A binder for this site on the PsbP C-terminal domain-containing protein from unclassified Elusimicrobiota faced a mixed surface. Its helices set leucines beside serines, a histidine and charged side chains, so covering the nonpolar parts risked stripping polar groups of their water. The binder was a nanobody of 121 residues. All structures and binding outcomes described here were computed, not measured.

Target sequence: MNGNEQLEGTLYTNLAFKFSIRFPEGWKVKDGDGENVVKHAFGPTRGAMNVSIAHPDEERLRALGPDSLEEALNLLMESSVHSLVLQLAGEVVSQSLGVVNGMPAAYCQVNAVHLDHATGRTPMVFQQILCYKHGLIYMVTAAVRAEDMKFFDAAIKESFASFTVSD

Starting nanobody: QVQLQESGGGLVQAGGSLRLSCAASGRTDLIFSMGWFRQAPGKEREFVAAINLLLGTTNYADSVKGRFTISRDNAKNTVYLQMNSLKPEDTAVYYCAAGLVPRKSDELDYWGQGTQVTVSS

This is the structural model for those sequences.
């Protein structure tokens, strides 16, 4: 067993990056398969949720001149949204600041269309929270079919609310 | 006021490699993303790869994952696209593009003139 990671059901704990998250019940939790993706959970009908860790360019962030954590989170979320929109050919629905387990956090929703040869066009909803702590950017991203939001909205919200980064 | 200059395009055999470069000049302190797009004759321009200079993250189109790598040289404000295991369907004009701050979420502000990549069988 890896001494830096624990998984109990869908409760995932990473001691090296000092975070935990409870993925939606019944979703399959797997190792991340992207460059920055630490952990991934897969639900039915294209449902997915992941935790990604990024190392920001501190010099560029400082040059942009945020004078508060909230302004820094806004800039970081704007940058993340730009990347999501480019990759997905998506449309921003909302972007805001808030708090997750006492941590200042940014939130966004991006709508996109997944294109597949066999199934055609599938409207998707992407939601992301972003936190900046320990010099790291933590991103939790959920994606579901638009038609499935009514079934998974509560589980996704509970999963986001479970996200914790320890001191 | 950013200028982008691509280089490194050319003719290569299938299975071969090319490395594209994009040098940025002007107000490069405002650039927070750079990427590559391509357009084959008769097709729409498509996303290839991007690097987020603020977050330090990279993104790739599914069609190039595992074969192409985007990278940068911070000292020169240059991004590179290493293209390996090239296929005839990778034949296109490749464009460098850059996004500035403040940033519209769905647009890139500056584009290069493009460089031709031709992959022969």
């Amino acid at each position: 067993m890896n001494g830096n990671e624990q998984l109990e059901g869908t409760l995932y704990t990473n001691l090296a990056f000092k975070f935990s998250i409870r993925f939606p019940e019944g979703w399959k939790v797997k190792d991340g398969d992207g460059e920055n993706v630490v952990k991934h959970a897969f639900g039915p009908t294209r449902g997915a949720m992941n935790v990604s860790i990024a190392h920001p360019d501190e010099e560029r962030l400082r040059a942009l001149g945020p004078d508060s954590l909230e302004e820094a989170l806004n800039l970081l979320m704007e940058s993340s949204v730009h990347s999501l929109v480019l990759q997905l050919a998506g449309e921003v629905v909302s972007q805001s600041l808030g708090v997750v387990n006492g941590m200042p956090a940014a939130y966004c929703q991006v709508n996109a269309v997944h294109l597949d040869h066999a199934t055609g066009r599938t409207p998707m909803v992407f939601q992301q929270i972003l936190c900046y702590k320990h010099g790291l950017i933590y991103m939790v991203t959920a994606a579901v079919r638009a038609e499935d939001m009514k079934f998974f909205d509560a589980a996704i919200k509970e999963s986001f609310a479970s996200f914790t980064v320890s001191d | 006021q950013v200028q982008l200059q691509e280089s490194g395009g050319g003719l290569v055999q299938a299975g071969g490699s090319l490395r594209l470069s994009c040098a940025a000049s002007g107000r490069t302190d405002l650039i927070f993303s750079m990427g590559w797009f391509r357009q084959a004759p008769g097709k729409e321009r498509e996303f290839v790869a991007a690097i987020n200079l603020l977050l330090g993250t990279t993104n790739y189109a599914d069609s190039v994952k595992g074969r192409f790598t985007i990278s940068r040289d911070n000292a020169k404000n240059t991004v590179y696209l290493q293209m390996n295991s090239l296929k005839p369907e990778d034949t296109a004009v490749y464009y460098c593009a850059a996004g500035l701050v403040p940033r519209k979420s769905d647009e890139l502000d500056y584009w290069g003139q493009g460089t031709q990549v031709t992959v022969s069988s």

Numbering ran sequentially along each chain, without an antibody scheme. In the starting model, the binder's CDR2 placed Leu54 among target Leu61, Leu64 and Leu76, while binder Asn52 hydrogen-bonded to target Ser79 and Ser83. Binder Phe32, Ser33 and Leu108 gathered around target His82. Each mutant was built on and compared with the baseline, the best design up to that point.

The first mutant combined T28Q and L54Y; predicted target binding diminished sharply. In CDR1, Gln28 only grazed target Arg60, as threonine had. Tyr54 kept the backbone hydrogen bond to target Asp57 and the contacts with the target leucines, but lost target Ser79, and binder Ser33 lost its bond to target His82. The phenol ring may have been too bulky, although the two mutations were not separated.

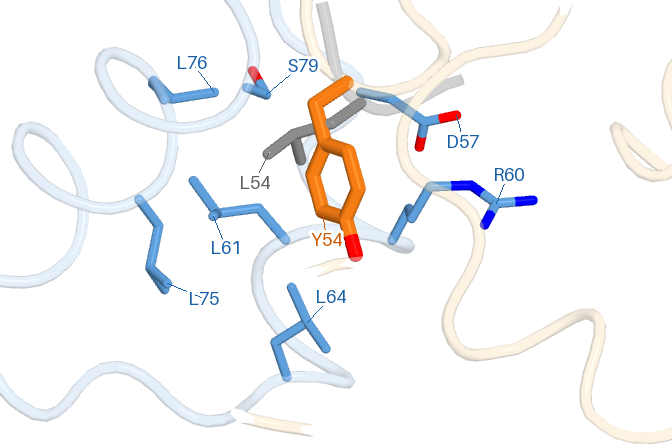
L54Y, with the old side chain gray, the new one orange, and target residues including Asp57, Leu61, Leu64 and Leu76 blue. Throughout, dashed lines are the polar contacts of just the one model drawn; the text follows the consensus of the predictions, so the two can differ.

Under D29L, the predicted affinity hardly moved. Asp29 in CDR1 had just brushed target Arg60, whereas leucine lay against target Glu59, Arg60 and Ala63. A nonpolar contact with such a charged patch was perhaps worth little, and the mutation was not kept.

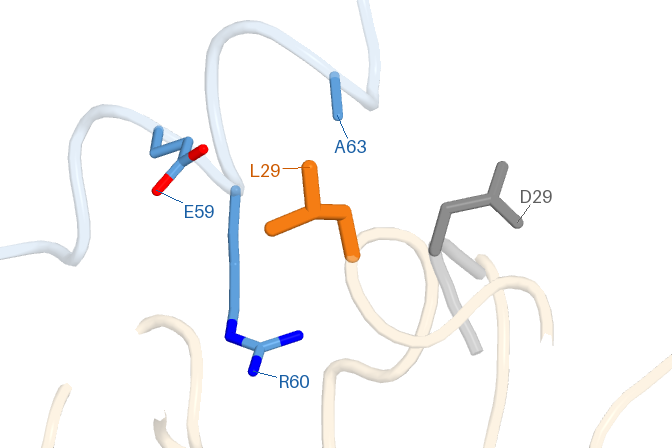
D29L beside target Glu59, Arg60 and Ala63.

By the model's reckoning, the L55D mutant was a much weaker binder than the baseline. Leu55 in CDR2 had rested on target Ser79 and Ser80. Aspartate met target Ala54 instead, and binder Leu54 lost contact with target Leu61. A carboxylate is costly to remove from water, which probably made it a poor substitute for leucine against the helix.

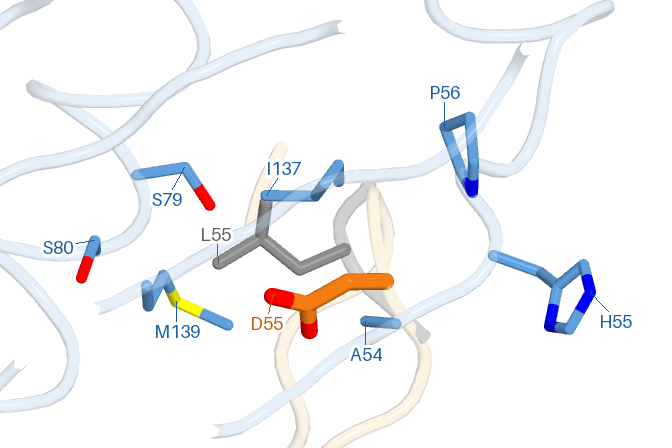
L55D with target Ala54, Ser79, Ser80 and Ile137.

Next came V101N: predicted binding improved over the baseline. Val101 in CDR3 had made only glancing contact with target Leu64, and asparagine found no stable partner on the target, so the contacts did not explain the gain. The V101N mutant became the baseline.

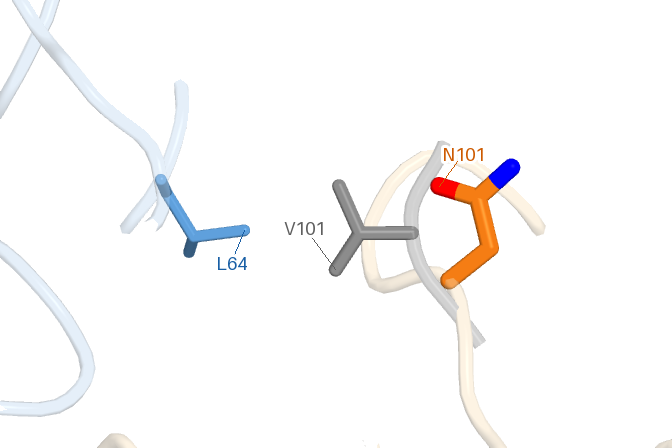
V101N near target Leu64.

With D29L, now added on top of V101N, the modelled complex seemed more loosely bound. Leucine replaced aspartate's marginal contact with target Arg60 by contacts with target Glu59 and Ala63, and binder Thr28, Phe32 and Pro102 also gained contacts. None of this accounted for the decline, but in neither background had a longer list of contacts meant better predicted binding.

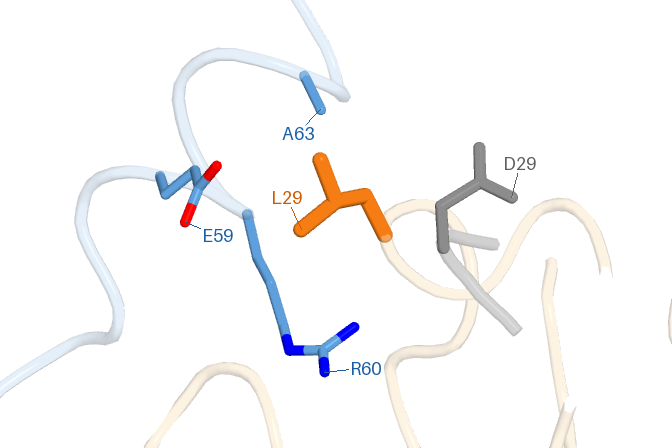
D29L with target Glu59, Arg60 and Ala63.

The interface of the L30H and L55D double mutant was predicted to be worse than that of the baseline. His30 in CDR1 skimmed target Leu64, where leucine had made no lasting contact. Asp55 gave up target Leu76, Ser79 and Ser80 for target Ala54, and binder Asn52 lost its hydrogen bond to target Ser83. The resemblance to L55D alone suggested that aspartate was the main liability.

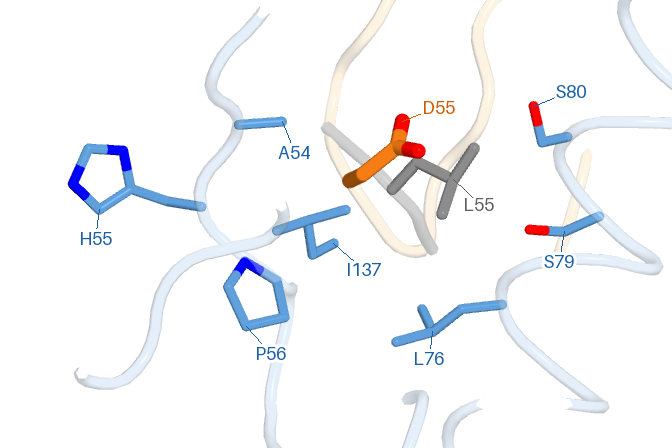
L55D with target Ala54, Leu76, Ser79 and Ser80.

Another mutant carried L54I; computed target binding diminished. Isoleucine preserved the backbone bond to target Asp57 and the contact with target Leu64, but no longer reached target Arg60, Leu61 or Leu76. Because the two side chains are isomers, this pointed to shape: branching next to the backbone apparently fitted the site less well.

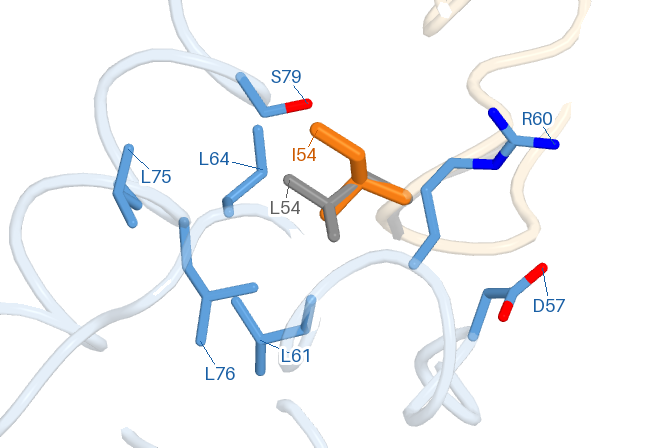
L54I among target Asp57, Arg60, Leu61, Leu64 and Leu76.

Under S105A, the expected affinity stayed about where it was. Ser105 in CDR3 had lightly touched target Val81, His82, Val85 and Val92, while alanine made a backbone hydrogen bond to target His82. The serine hydroxyl seemed dispensable, but the baseline was left unchanged.

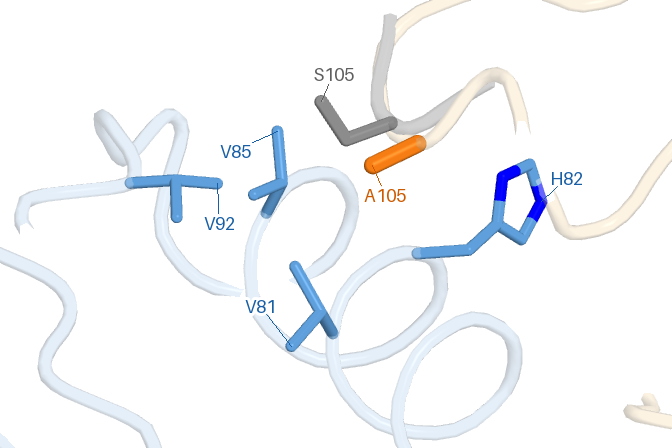
S105A with target Val81, His82, Val85 and Val92.

The model rated the L55R mutant a far weaker binder than the baseline. Leucine had sat against target Leu76, Ser79 and Ser80, but the arginine mutant could not be placed reliably, so its contacts were unknown. Together with L55D, the result suggested that this position tolerated charge of either sign poorly.

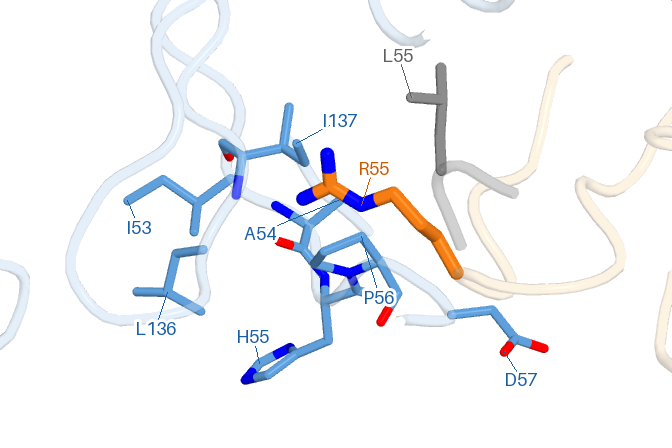
The L55R mutant laid onto the earlier design's pose, with target Ala54, His55, Pro56 and Ile137.

Then came L54Q: predicted binding deteriorated greatly versus the baseline. Glutamine retained the backbone bond to target Asp57 but exchanged target Arg60, Leu61, Leu64 and Leu76 for Ser79. Gains elsewhere, including a salt bridge from binder Glu44 to target Arg121, did not compensate. A polar amide was presumably a poor partner for the leucine cluster.

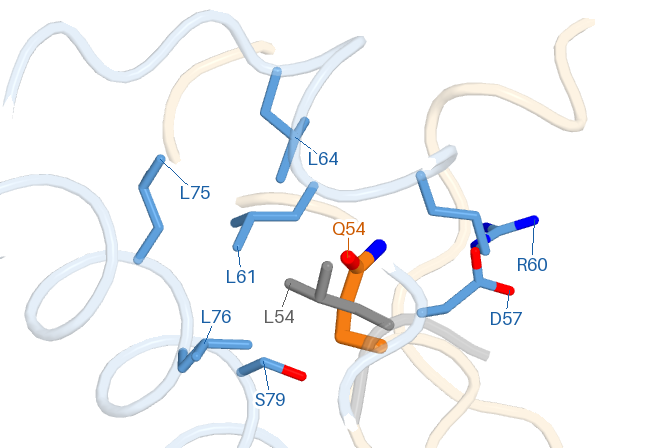
L54Q among target Asp57, Leu61, Leu64, Leu76 and Ser79.

With L53W, the modelled complex seemed about as tightly bound as before. Like leucine, tryptophan at this CDR2 position leaned on target Arg60. It added a backbone hydrogen bond to target Asp57, while binder Leu54 lost target Leu76. Gains and losses may have cancelled, and Leu53 was retained.

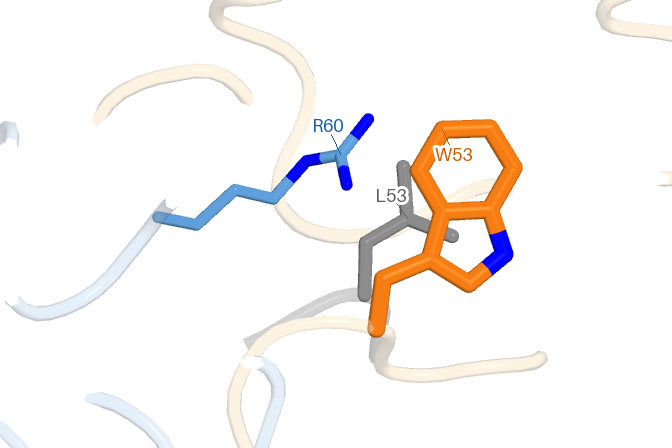
L53W beside target Arg60.

The interface for F32L with L54F was predicted to be far worse than that of the baseline. Phe32 had contacted target His82, and Leu54 the target's leucine cluster, but the mutant gave no trustworthy arrangement to compare. A poorly fitting ring at binder position 54 would agree with the earlier tyrosine mutant, though neither aromatic residue was tested alone.

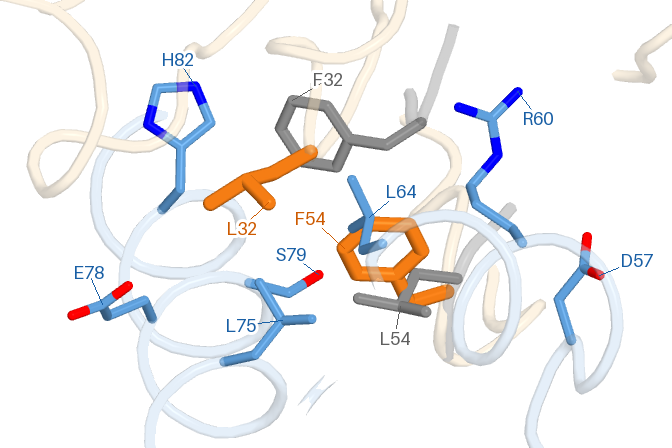
L54F and F32L with target Asp57, Arg60, Leu64, Ser79 and His82.

A further mutant paired L54I with K104R; predicted target binding diminished. Ile54 again lost target Arg60, Leu61 and Leu76, this time picking up Ser79. In CDR3, Lys104 had made a backbone hydrogen bond to target His82, whereas arginine had no persistent contact. L54I alone had fared similarly, so the effect of K104R remained unclear.

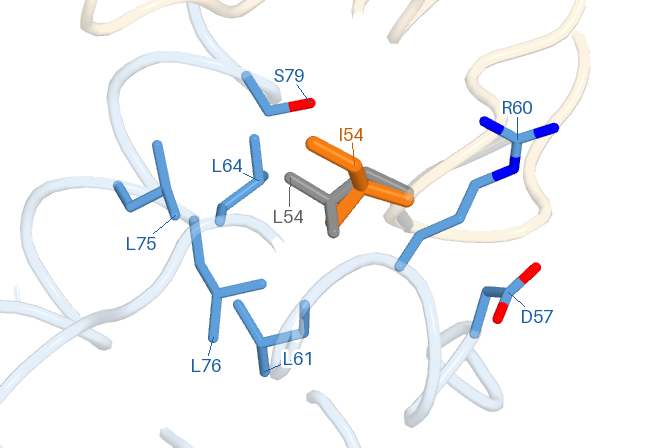
L54I with target Arg60, Leu61, Leu64, Leu76 and Ser79.

Under T57H, the computed affinity moved downward. Thr57 in CDR2 had lain against target Asn36, while histidine contacted and hydrogen-bonded to target Ser83. Meanwhile binder Leu54 lost target Leu64, and binder Leu55 lost target Leu76. The larger ring may have gained its bond at the expense of the loop's nonpolar packing.

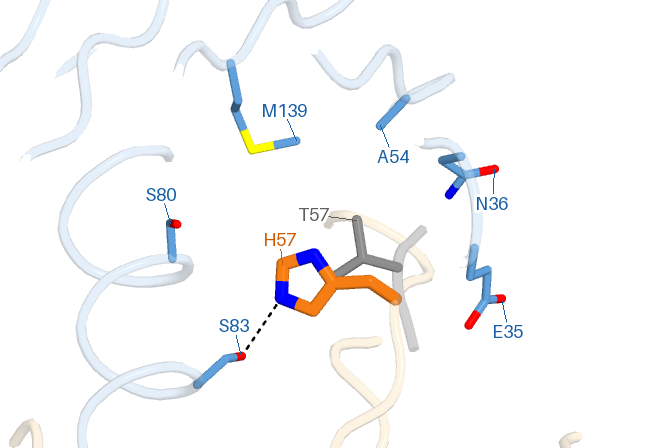
T57H with target Glu35, Asn36, Ser80 and Ser83.

By the model's reckoning, the G56N and L108F double mutant was a stronger binder than the baseline. Gly56 in CDR2 had scarcely met target Asn36, Ala54 and His55, whereas asparagine hydrogen-bonded to the backbone of target His55. In CDR3, Phe108 kept leucine's contact with target Leu86 and added target His82. An amide suits an available backbone group and an aromatic ring suits histidine, so either mutation could have helped. Both were carried forward.

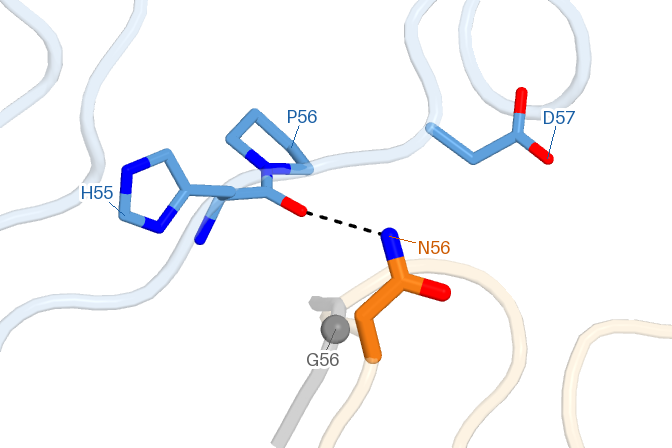
G56N beside target His55, Pro56 and Asp57.

The best design overall carried G56N, V101N and L108F. It was predicted to bind far better than the starting nanobody, and its interface was modelled with confidence.

Final nanobody: QVQLQESGGGLVQAGGSLRLSCAASGRTDLIFSMGWFRQAPGKEREFVAAINLLLNTTNYADSVKGRFTISRDNAKNTVYLQMNSLKPEDTAVYYCAAGLNPRKSDEFDYWGQGTQVTVSS

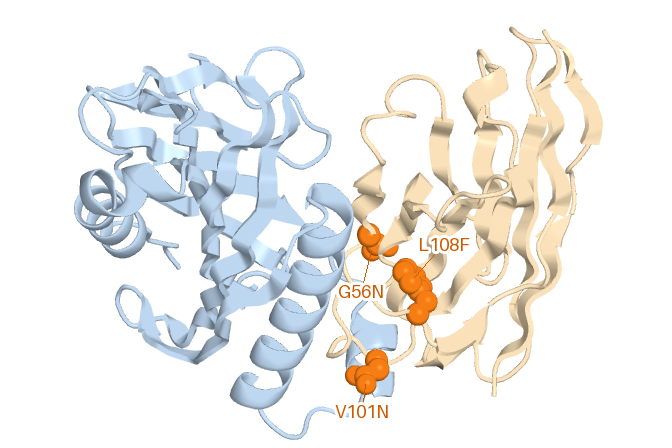
The whole final complex, with the target pale blue, the binder pale orange, and the side chains changed by G56N, V101N and L108F as orange spheres.

The predictions favored a binder whose CDR2 presented leucine at position 54, against the target's leucine cluster, and at position 55, against target Ser79 and Ser80. Around this pair, the best design used neutral polar side chains: Asn52 and Asn59 bonded to the target helix spanning Ser79 to Gln87, and Asn56 to the backbone of target His55. Binder Phe32 and Phe108 offered aromatic rings to target His82, although Phe108 and Asn56 were supported only as a pair. Asparagine was also preferred to valine at binder position 101, for no evident structural reason.

The predictions argued against charge at binder position 55, against a polar or beta-branched side chain at 54 and, less certainly, against an aromatic one there. Histidine at 57 was also disfavored, and new contacts from Leu29, Trp53 or Ala105 brought no predicted advantage. Preserving the fit of the CDR2 leucines appeared to matter more than simply touching more of the target.